We start with a 122-residue nanobody modelled against a DUF192 domain-containing protein from unclassified Flavobacteriaceae. It lays CDR3 across the target, with CDR1, CDR2 and part of the framework lending support. Every structure and effect here is computed, and none comes from a binding measurement.

The target: MKPHFLIFFYILLGMFFTRCGENKSSNVTQQEITFQKEGELSIINSTGEIVADFEIEIADTPYERQTGLMYRKVLQQNHAMLFVFEDSQLLNFYMKNTQIPLDLIFINDQMEIVSIYSDAQPFDQKGISSKFNSKYVLEINARESDRLAIASGMKIKFNRL

The starting nanobody: QVQLQESGGGLVQAGGSLRLSCAAAGRTSSIFAMGWFRQAPGKEREFVGTMYIGDGRTYYADSVKGRFIISRDNAKNTVYLQMNSLKPEDTAVYYCAAGLEGPGRMFTFDYWGQGTQVTVSS

Backbone model:
Amino acid sequence: MKPHFLIFFYILLGMFFTRCGENKSSNVTQQEITFQKEGELSIINSTGEIVADFEIEIADTPYERQTGLMYRKVLQQNHAMLFVFEDSQLLNFYMKNTQIPLDLIFINDQMEIVSIYSDAQPFDQKGISSKFNSKYVLEINARESDRLAIASGMKIKFNRL
Amino acid sequence: QVQLQESGGGLVQAGGSLRLSCAAAGRTSSIFAMGWFRQAPGKEREFVGTMYIGDGRTYYADSVKGRFIISRDNAKNTVYLQMNSLKPEDTAVYYCAAGLEGPGRMFTFDYWGQGTQVTVSS
């Protein structure tokens, strides 16, 4: 008699406090994050032809670079994220908290693609090395680099809005 | 709270082999990746290779791929760099590094050994 009465009262009280607690940015931060165009990027082959065009978000602060495309549910085919670093350096990525399958394109300070990691799987914690000093990383939907024939040695050009 | 100590460096003739060791101590269960780097005088530190502890996958710089092999002994918390077919351009101080899992999309090698000299004579 007494134990089940306390359980009912406890559950009801917990529900009221939770609903009445206007907290906490954590609950508000569950809103969906959507793509915000911040620039445009073209990939250019050795003969000067454009092989791909993307609308880009630009991750150029420490918080933006660490967040990247984490928690995003969709990346449209012509959308990408460009990570911009202060210095050319060896980079190590993984797919922590990332549910969109991606290609990672590593780009040096001469705007040249130096390596591509294709078909990185959602939530995969295997490390992904740039293998070469890189200043930029372009993330696109998985397998798009193969479909668009994007390769090391090609160049990028981008503008900021 | 990770300490790394390299050993096994020295002088070797071109075409020869050398095996470096990196012993890890401290919070070794939190290590996500072990890396090998090198630095020749007057040059930037260069990536050599990495092993991811969880699945044992390895990646190598193109300049050493096929010649260098990273392996480990879990019982000893030790990672090895087997260097074969050595060239004079492999002459450098070799560093072992350890990285812990980061909060976001990237991780860094935050723990470094003191380095061991490798000299390849022609």

Numbering is sequential along each chain, without an antibody scheme. Each design is compared with its parent, the best one so far.

We begin with Y59L in CDR2, where the tyrosine rests against target K131. The replacement makes for a better predicted binder and is carried forward. Leucine touches both K131 and S129, while binder R57 trades its proximity to the like-charged target K126 for a hydrogen bond to the target backbone at G127. The smaller side chain may let CDR2 settle more comfortably.

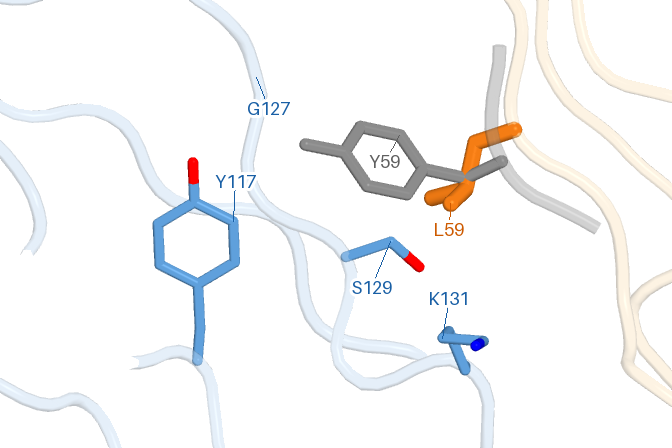
Y59L beside target S129 and K131, with the old side chain gray, the new one orange and target residues blue. Here and below, any dashes link polar atoms that lie close in one sampled model; some don't hold up in repeat predictions, and the text doesn't count them.

Next is R105M in CDR3. The arginine lies against target Q66, M70 and F93, bonds to the backbone of Y94 and forms a salt bridge with E139. Benchmarked against the parent, this design ranks lower for predicted binding. Methionine finds nonpolar company in target M70, F83 and F93, but that apparently cannot repay the lost charge pairing.

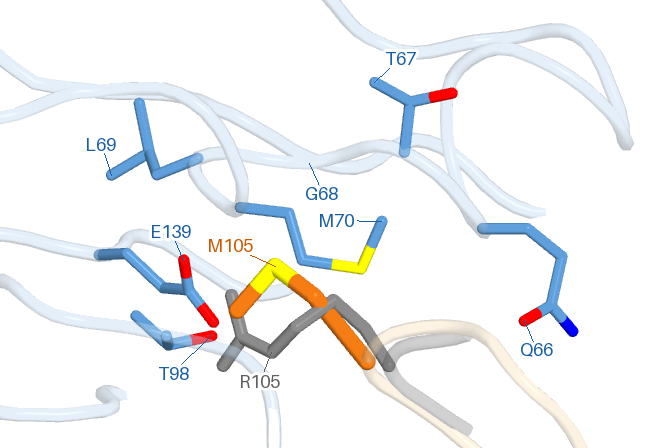
R105M with target Q66, M70 and E139.

R57I replaces the CDR2 arginine that bonds to the backbone of target G127. According to the prediction, it makes the binder far worse at holding the target. Isoleucine leans on target K126, but its side chain cannot donate a hydrogen bond, which probably matters. The salt bridge from binder D62 to target K131 also disappears.

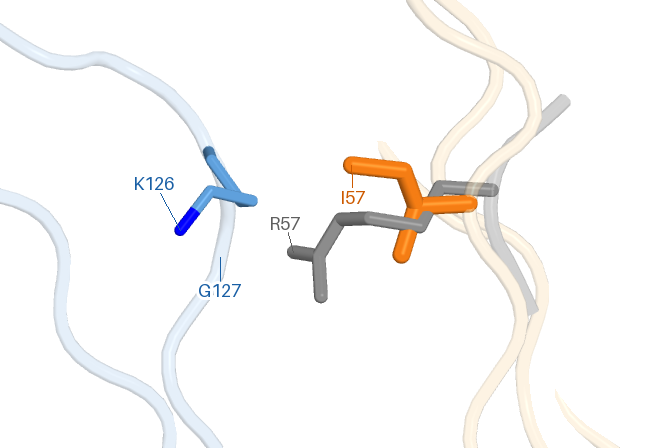
R57I near target K126 and G127.

Back in CDR3, G104P changes a glycine that only grazes target Q66, M70, Y94 and K96. The design loses heavily on predicted affinity. Proline reaches M70 and K96, but neighboring binder R105 loses its backbone bonds to Q66. The rigid ring likely distorts the loop.

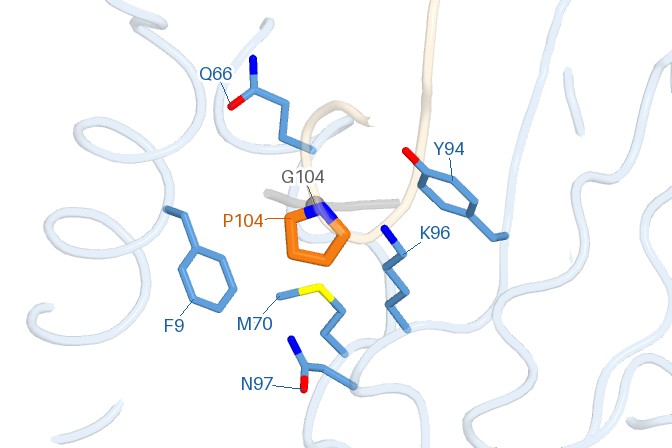
G104P among target Q66, M70, Y94 and K96.

Binder F107 sits against target N92 and Y94 and pairs backbones with N92. With F107K, affinity is estimated to be lower than the parent's. Lysine keeps the backbone pairing and the Y94 contact, but no longer packs against N92, and binder E101 loses its salt bridge to target K96. A flexible, charged chain seems a poor substitute for the flat ring.

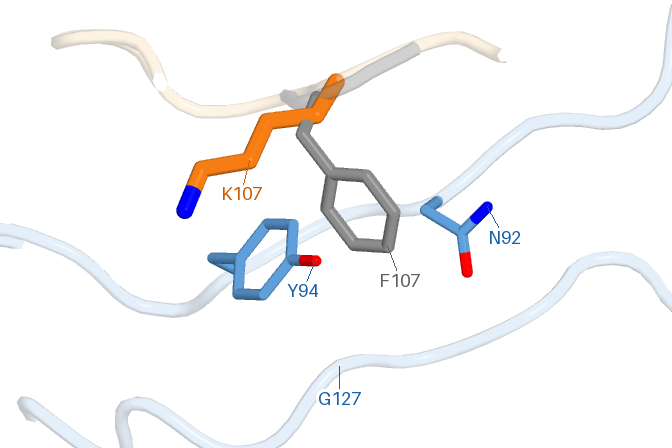
F107K beside target N92 and Y94.

In CDR1, F32Y adds a hydroxyl to a ring that touches target Y94 and G127. The predicted effect on binding is favorable, and this design becomes the parent. Tyrosine stays against Y94 and hydrogen-bonds to the target backbone at Q125 and G127, plausibly anchoring the loop at little cost in shape.

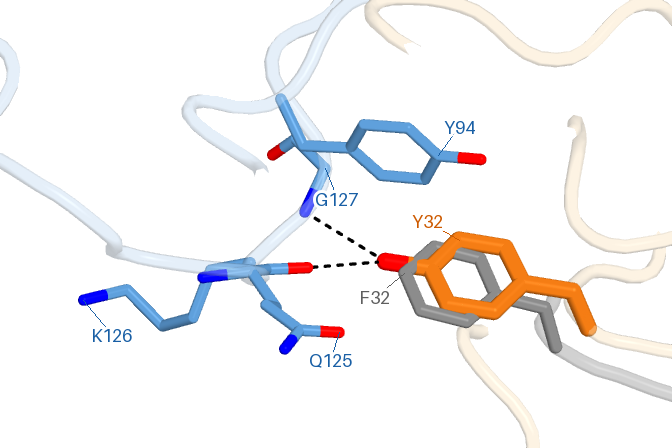
F32Y with target Y94, Q125 and G127.

Y32I then swaps that tyrosine, with its Y94 contact and backbone bonds, for a branched aliphatic residue. This makes for a much worse predicted binder. Isoleucine still touches target Y94, but the bonds vanish, as do those from binder E44 and R45 to target N133. In this parent, the hydroxyl may help steady the whole pose.

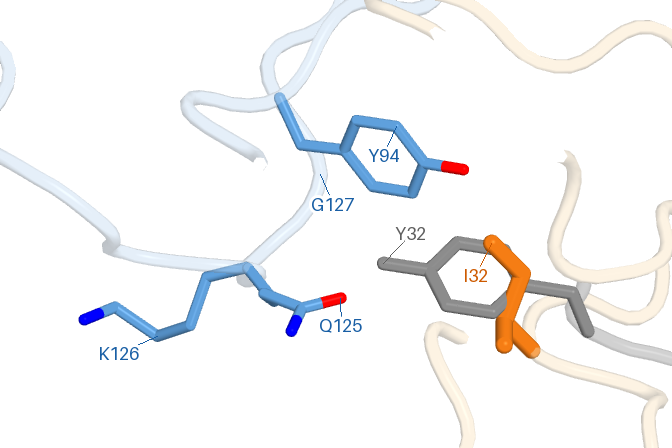
Y32I with target Y94, Q125 and G127.

In the current parent, binder G104 makes a backbone hydrogen bond to target Q66. The G104D design ranks lower for predicted binding. Aspartate presses against Q66, while binder positions 104, 105 and 106 each give up a backbone bond to it. A carboxylate here may disturb that network.

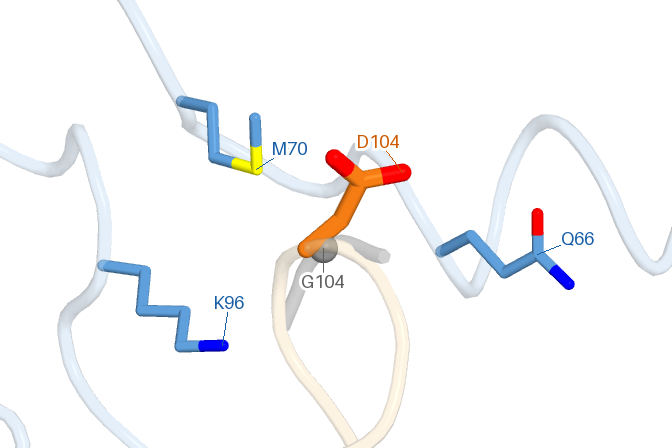
G104D near target Q66, M70 and K96.

Y32W puts a larger ring where the binder's tyrosine meets target Y94 and bonds to Q125 and G127. The model finds it much worse at holding the target. Tryptophan contacts Y94 and Q125 without making either bond, suggesting that aromatic bulk cannot stand in for a well-placed hydroxyl.

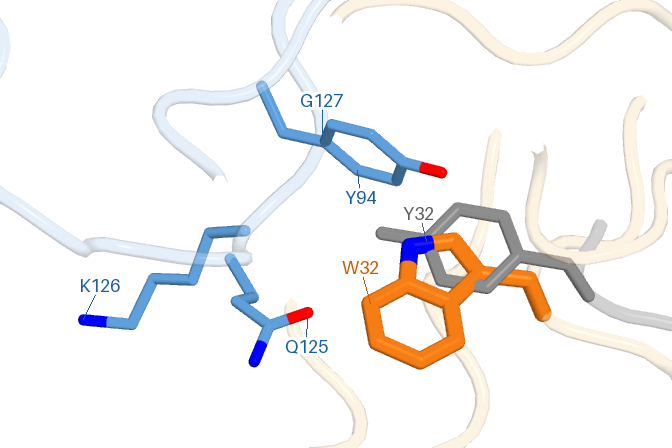
Y32W against target Y94 and Q125.

P103T changes a CDR3 proline that just brushes target Q66 and K96. The design roughly ties on predicted affinity, so the parent stays. Threonine hardly reaches target Y94, and there is probably little to gain or lose at so peripheral a position.

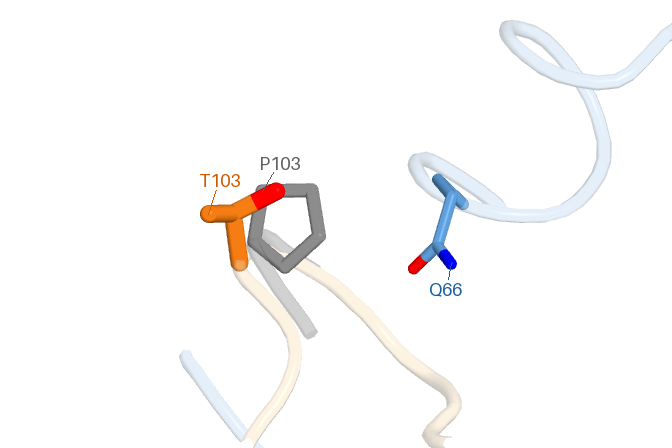
P103T near target Q66.

F107E brings an acid to the place where the binder's phenylalanine lies on target N92 and Y94. Its affinity is estimated to be far below the parent's. The model gives no reliable pose, so we cannot read its contacts. Together with lysine, it suggests that this site prefers the ring to either charge.

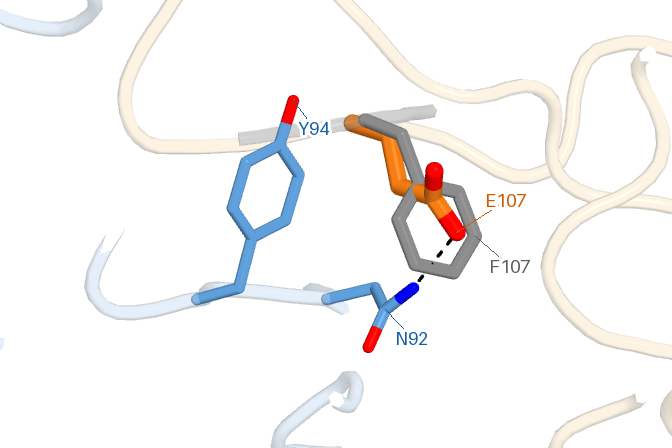
F107E with target N92 and Y94.

P103Q revisits the binder proline at the fringe of target Q66 and K96. The predicted effect is about neutral, and we keep proline. Glutamine forms no lasting contact with the target, again consistent with a side chain that contributes little.

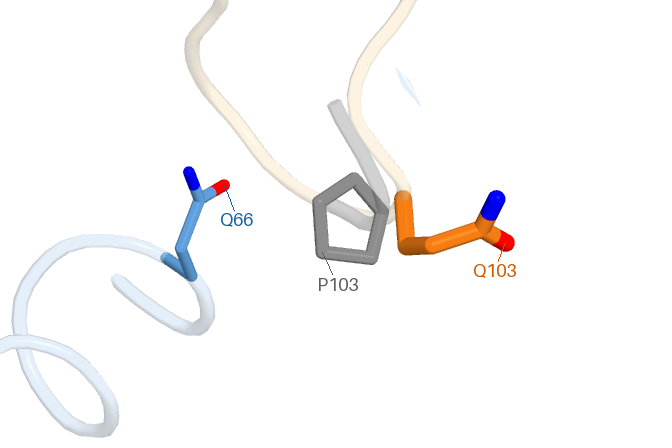
P103Q near target Q66.

G104L puts leucine in place of the glycine whose backbone bonds to target Q66. Predicted binding is essentially unchanged, and glycine stays. Leucine trades that bond for contact with target Q66 and M70, leaving its neighbors' bonds intact. So there is room for a side chain, and proline and aspartate probably suffer from disrupting those neighbors.

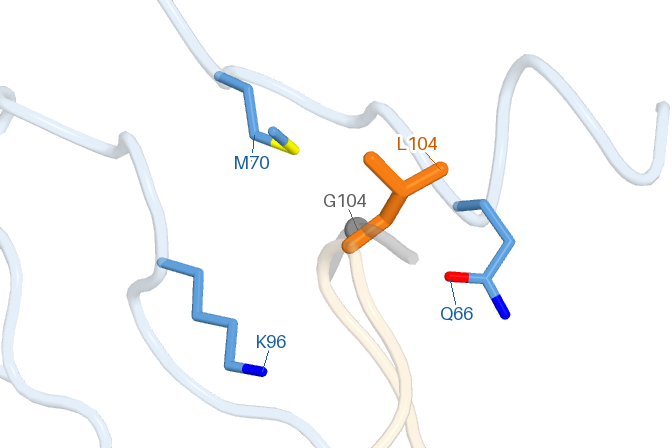
G104L beside target Q66 and M70.

R105Y replaces the arginine that lies along target Q66, M70 and F93 and pairs with E139. This design ranks far below the parent for predicted binding. Tyrosine touches more of the target, including G68 and F83, and even hydrogen-bonds to E139. Like methionine, though, it cannot form the salt bridge, which points to a need for positive charge.

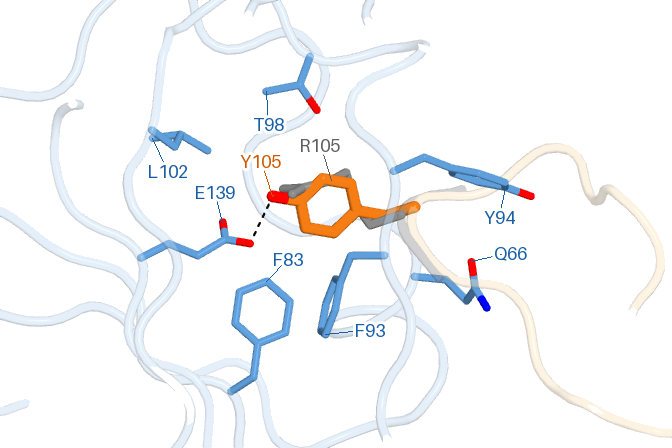
R105Y among target F83, F93 and E139.

Next door, binder M106 nestles among target R65, Q66, F85 and F93, with backbone bonds to Q66 and Y94. M106S is predicted to weaken the binder's hold. Serine touches only F93, and backbone bonds to Q66 fall away along the loop. It is probably too small to fill the space.

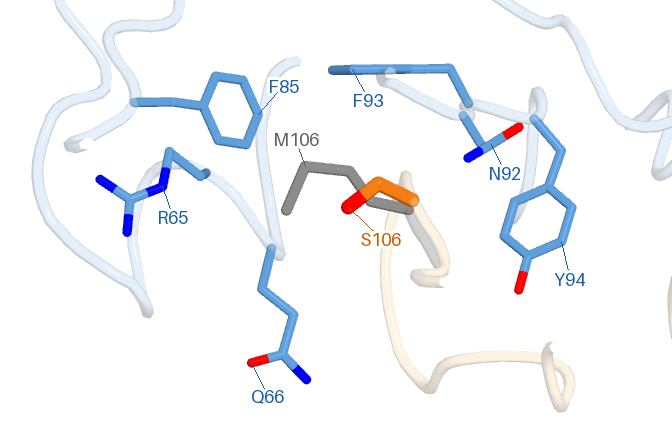
M106S with target R65, Q66, F85 and F93.

M106Y places an aromatic ring where that methionine meets target R65, Q66, F85 and F93. The design wins on predicted affinity and becomes the parent. Tyrosine keeps all of those neighbors and adds a hydrogen bond to R65, so it likely suits a site with an aromatic floor and polar rim. Elsewhere, binder Y52 gains a bond to target N92, while binder Y32 loses its bond to G127.

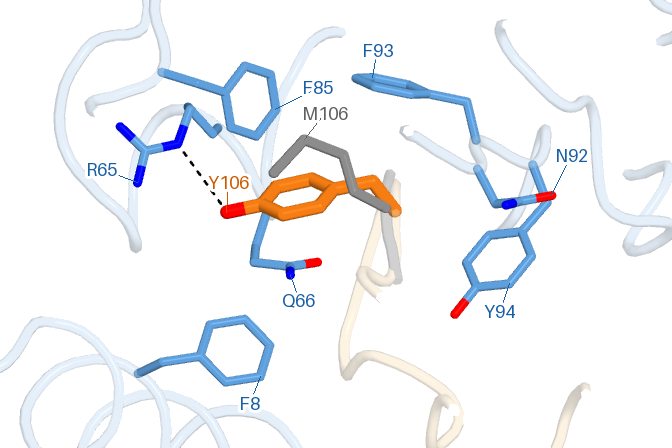
M106Y among target R65, Q66, F85 and F93, with the old binder laid onto the new pose.

Y32I returns on this parent, where the tyrosine touches target Y94 and bonds to the backbone of Q125. Estimated affinity is close to the parent's, and tyrosine is retained. Isoleucine scarcely meets Y94, and binder E101 loses its salt bridge to target K96, so the contacts do not readily explain the tie. Perhaps binder Y106 makes the pose less dependent on CDR1.

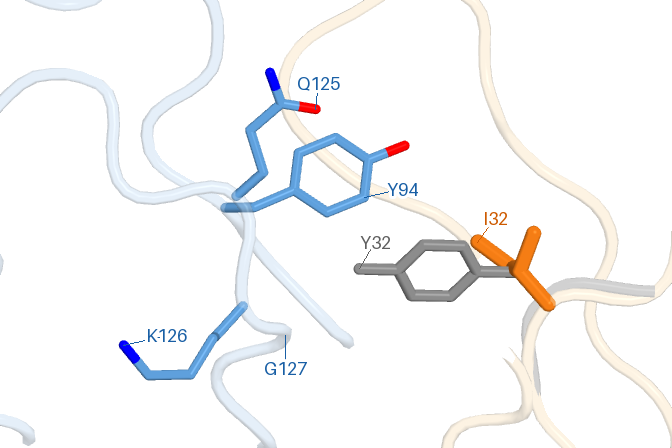
Y32I with target Y94 and Q125.

The best design overall carries F32Y, Y59L and M106Y. It is predicted to bind far better than the starting nanobody, with a confidently modelled interface.

Its sequence: QVQLQESGGGLVQAGGSLRLSCAAAGRTSSIYAMGWFRQAPGKEREFVGTMYIGDGRTLYADSVKGRFIISRDNAKNTVYLQMNSLKPEDTAVYYCAAGLEGPGRYFTFDYWGQGTQVTVSS

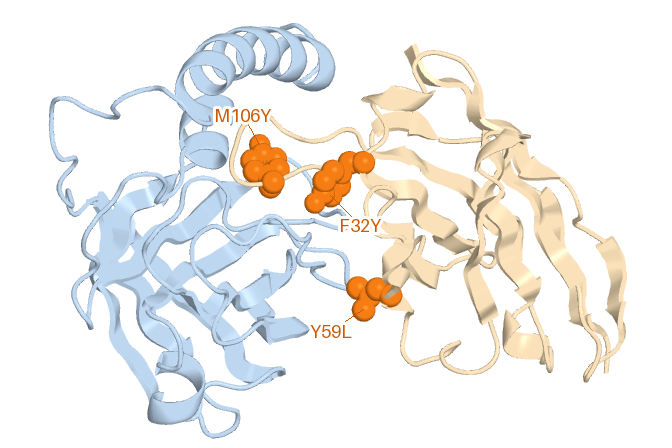
The final complex, with the target pale blue, the binder pale orange and the changed side chains as orange spheres.

So what does this target want? The predictions favor an interface carried by binder positions 105 to 107, with their backbone bonded to target Q66, N92 and Y94. They favor arginine at 105 to pair with target E139, tyrosine at 106 to cover F85 and F93 while bonding to R65, and phenylalanine at 107 against N92 and Y94. Around that core, they favor arginine at 57 reaching the target backbone, leucine over tyrosine at 59, and tyrosine at 32, although isoleucine does about as well once Y106 is present.

Binder position 103 tolerates both replacements tried, and 104 accepts glycine or leucine. The predictions argue against proline or aspartate at 104, a neutral residue at 105, a small one at 106, either charge at 107, isoleucine at 57 and tryptophan at 32. Extra contact appears to help only when the key charge pairing and the loop's backbone network largely survive.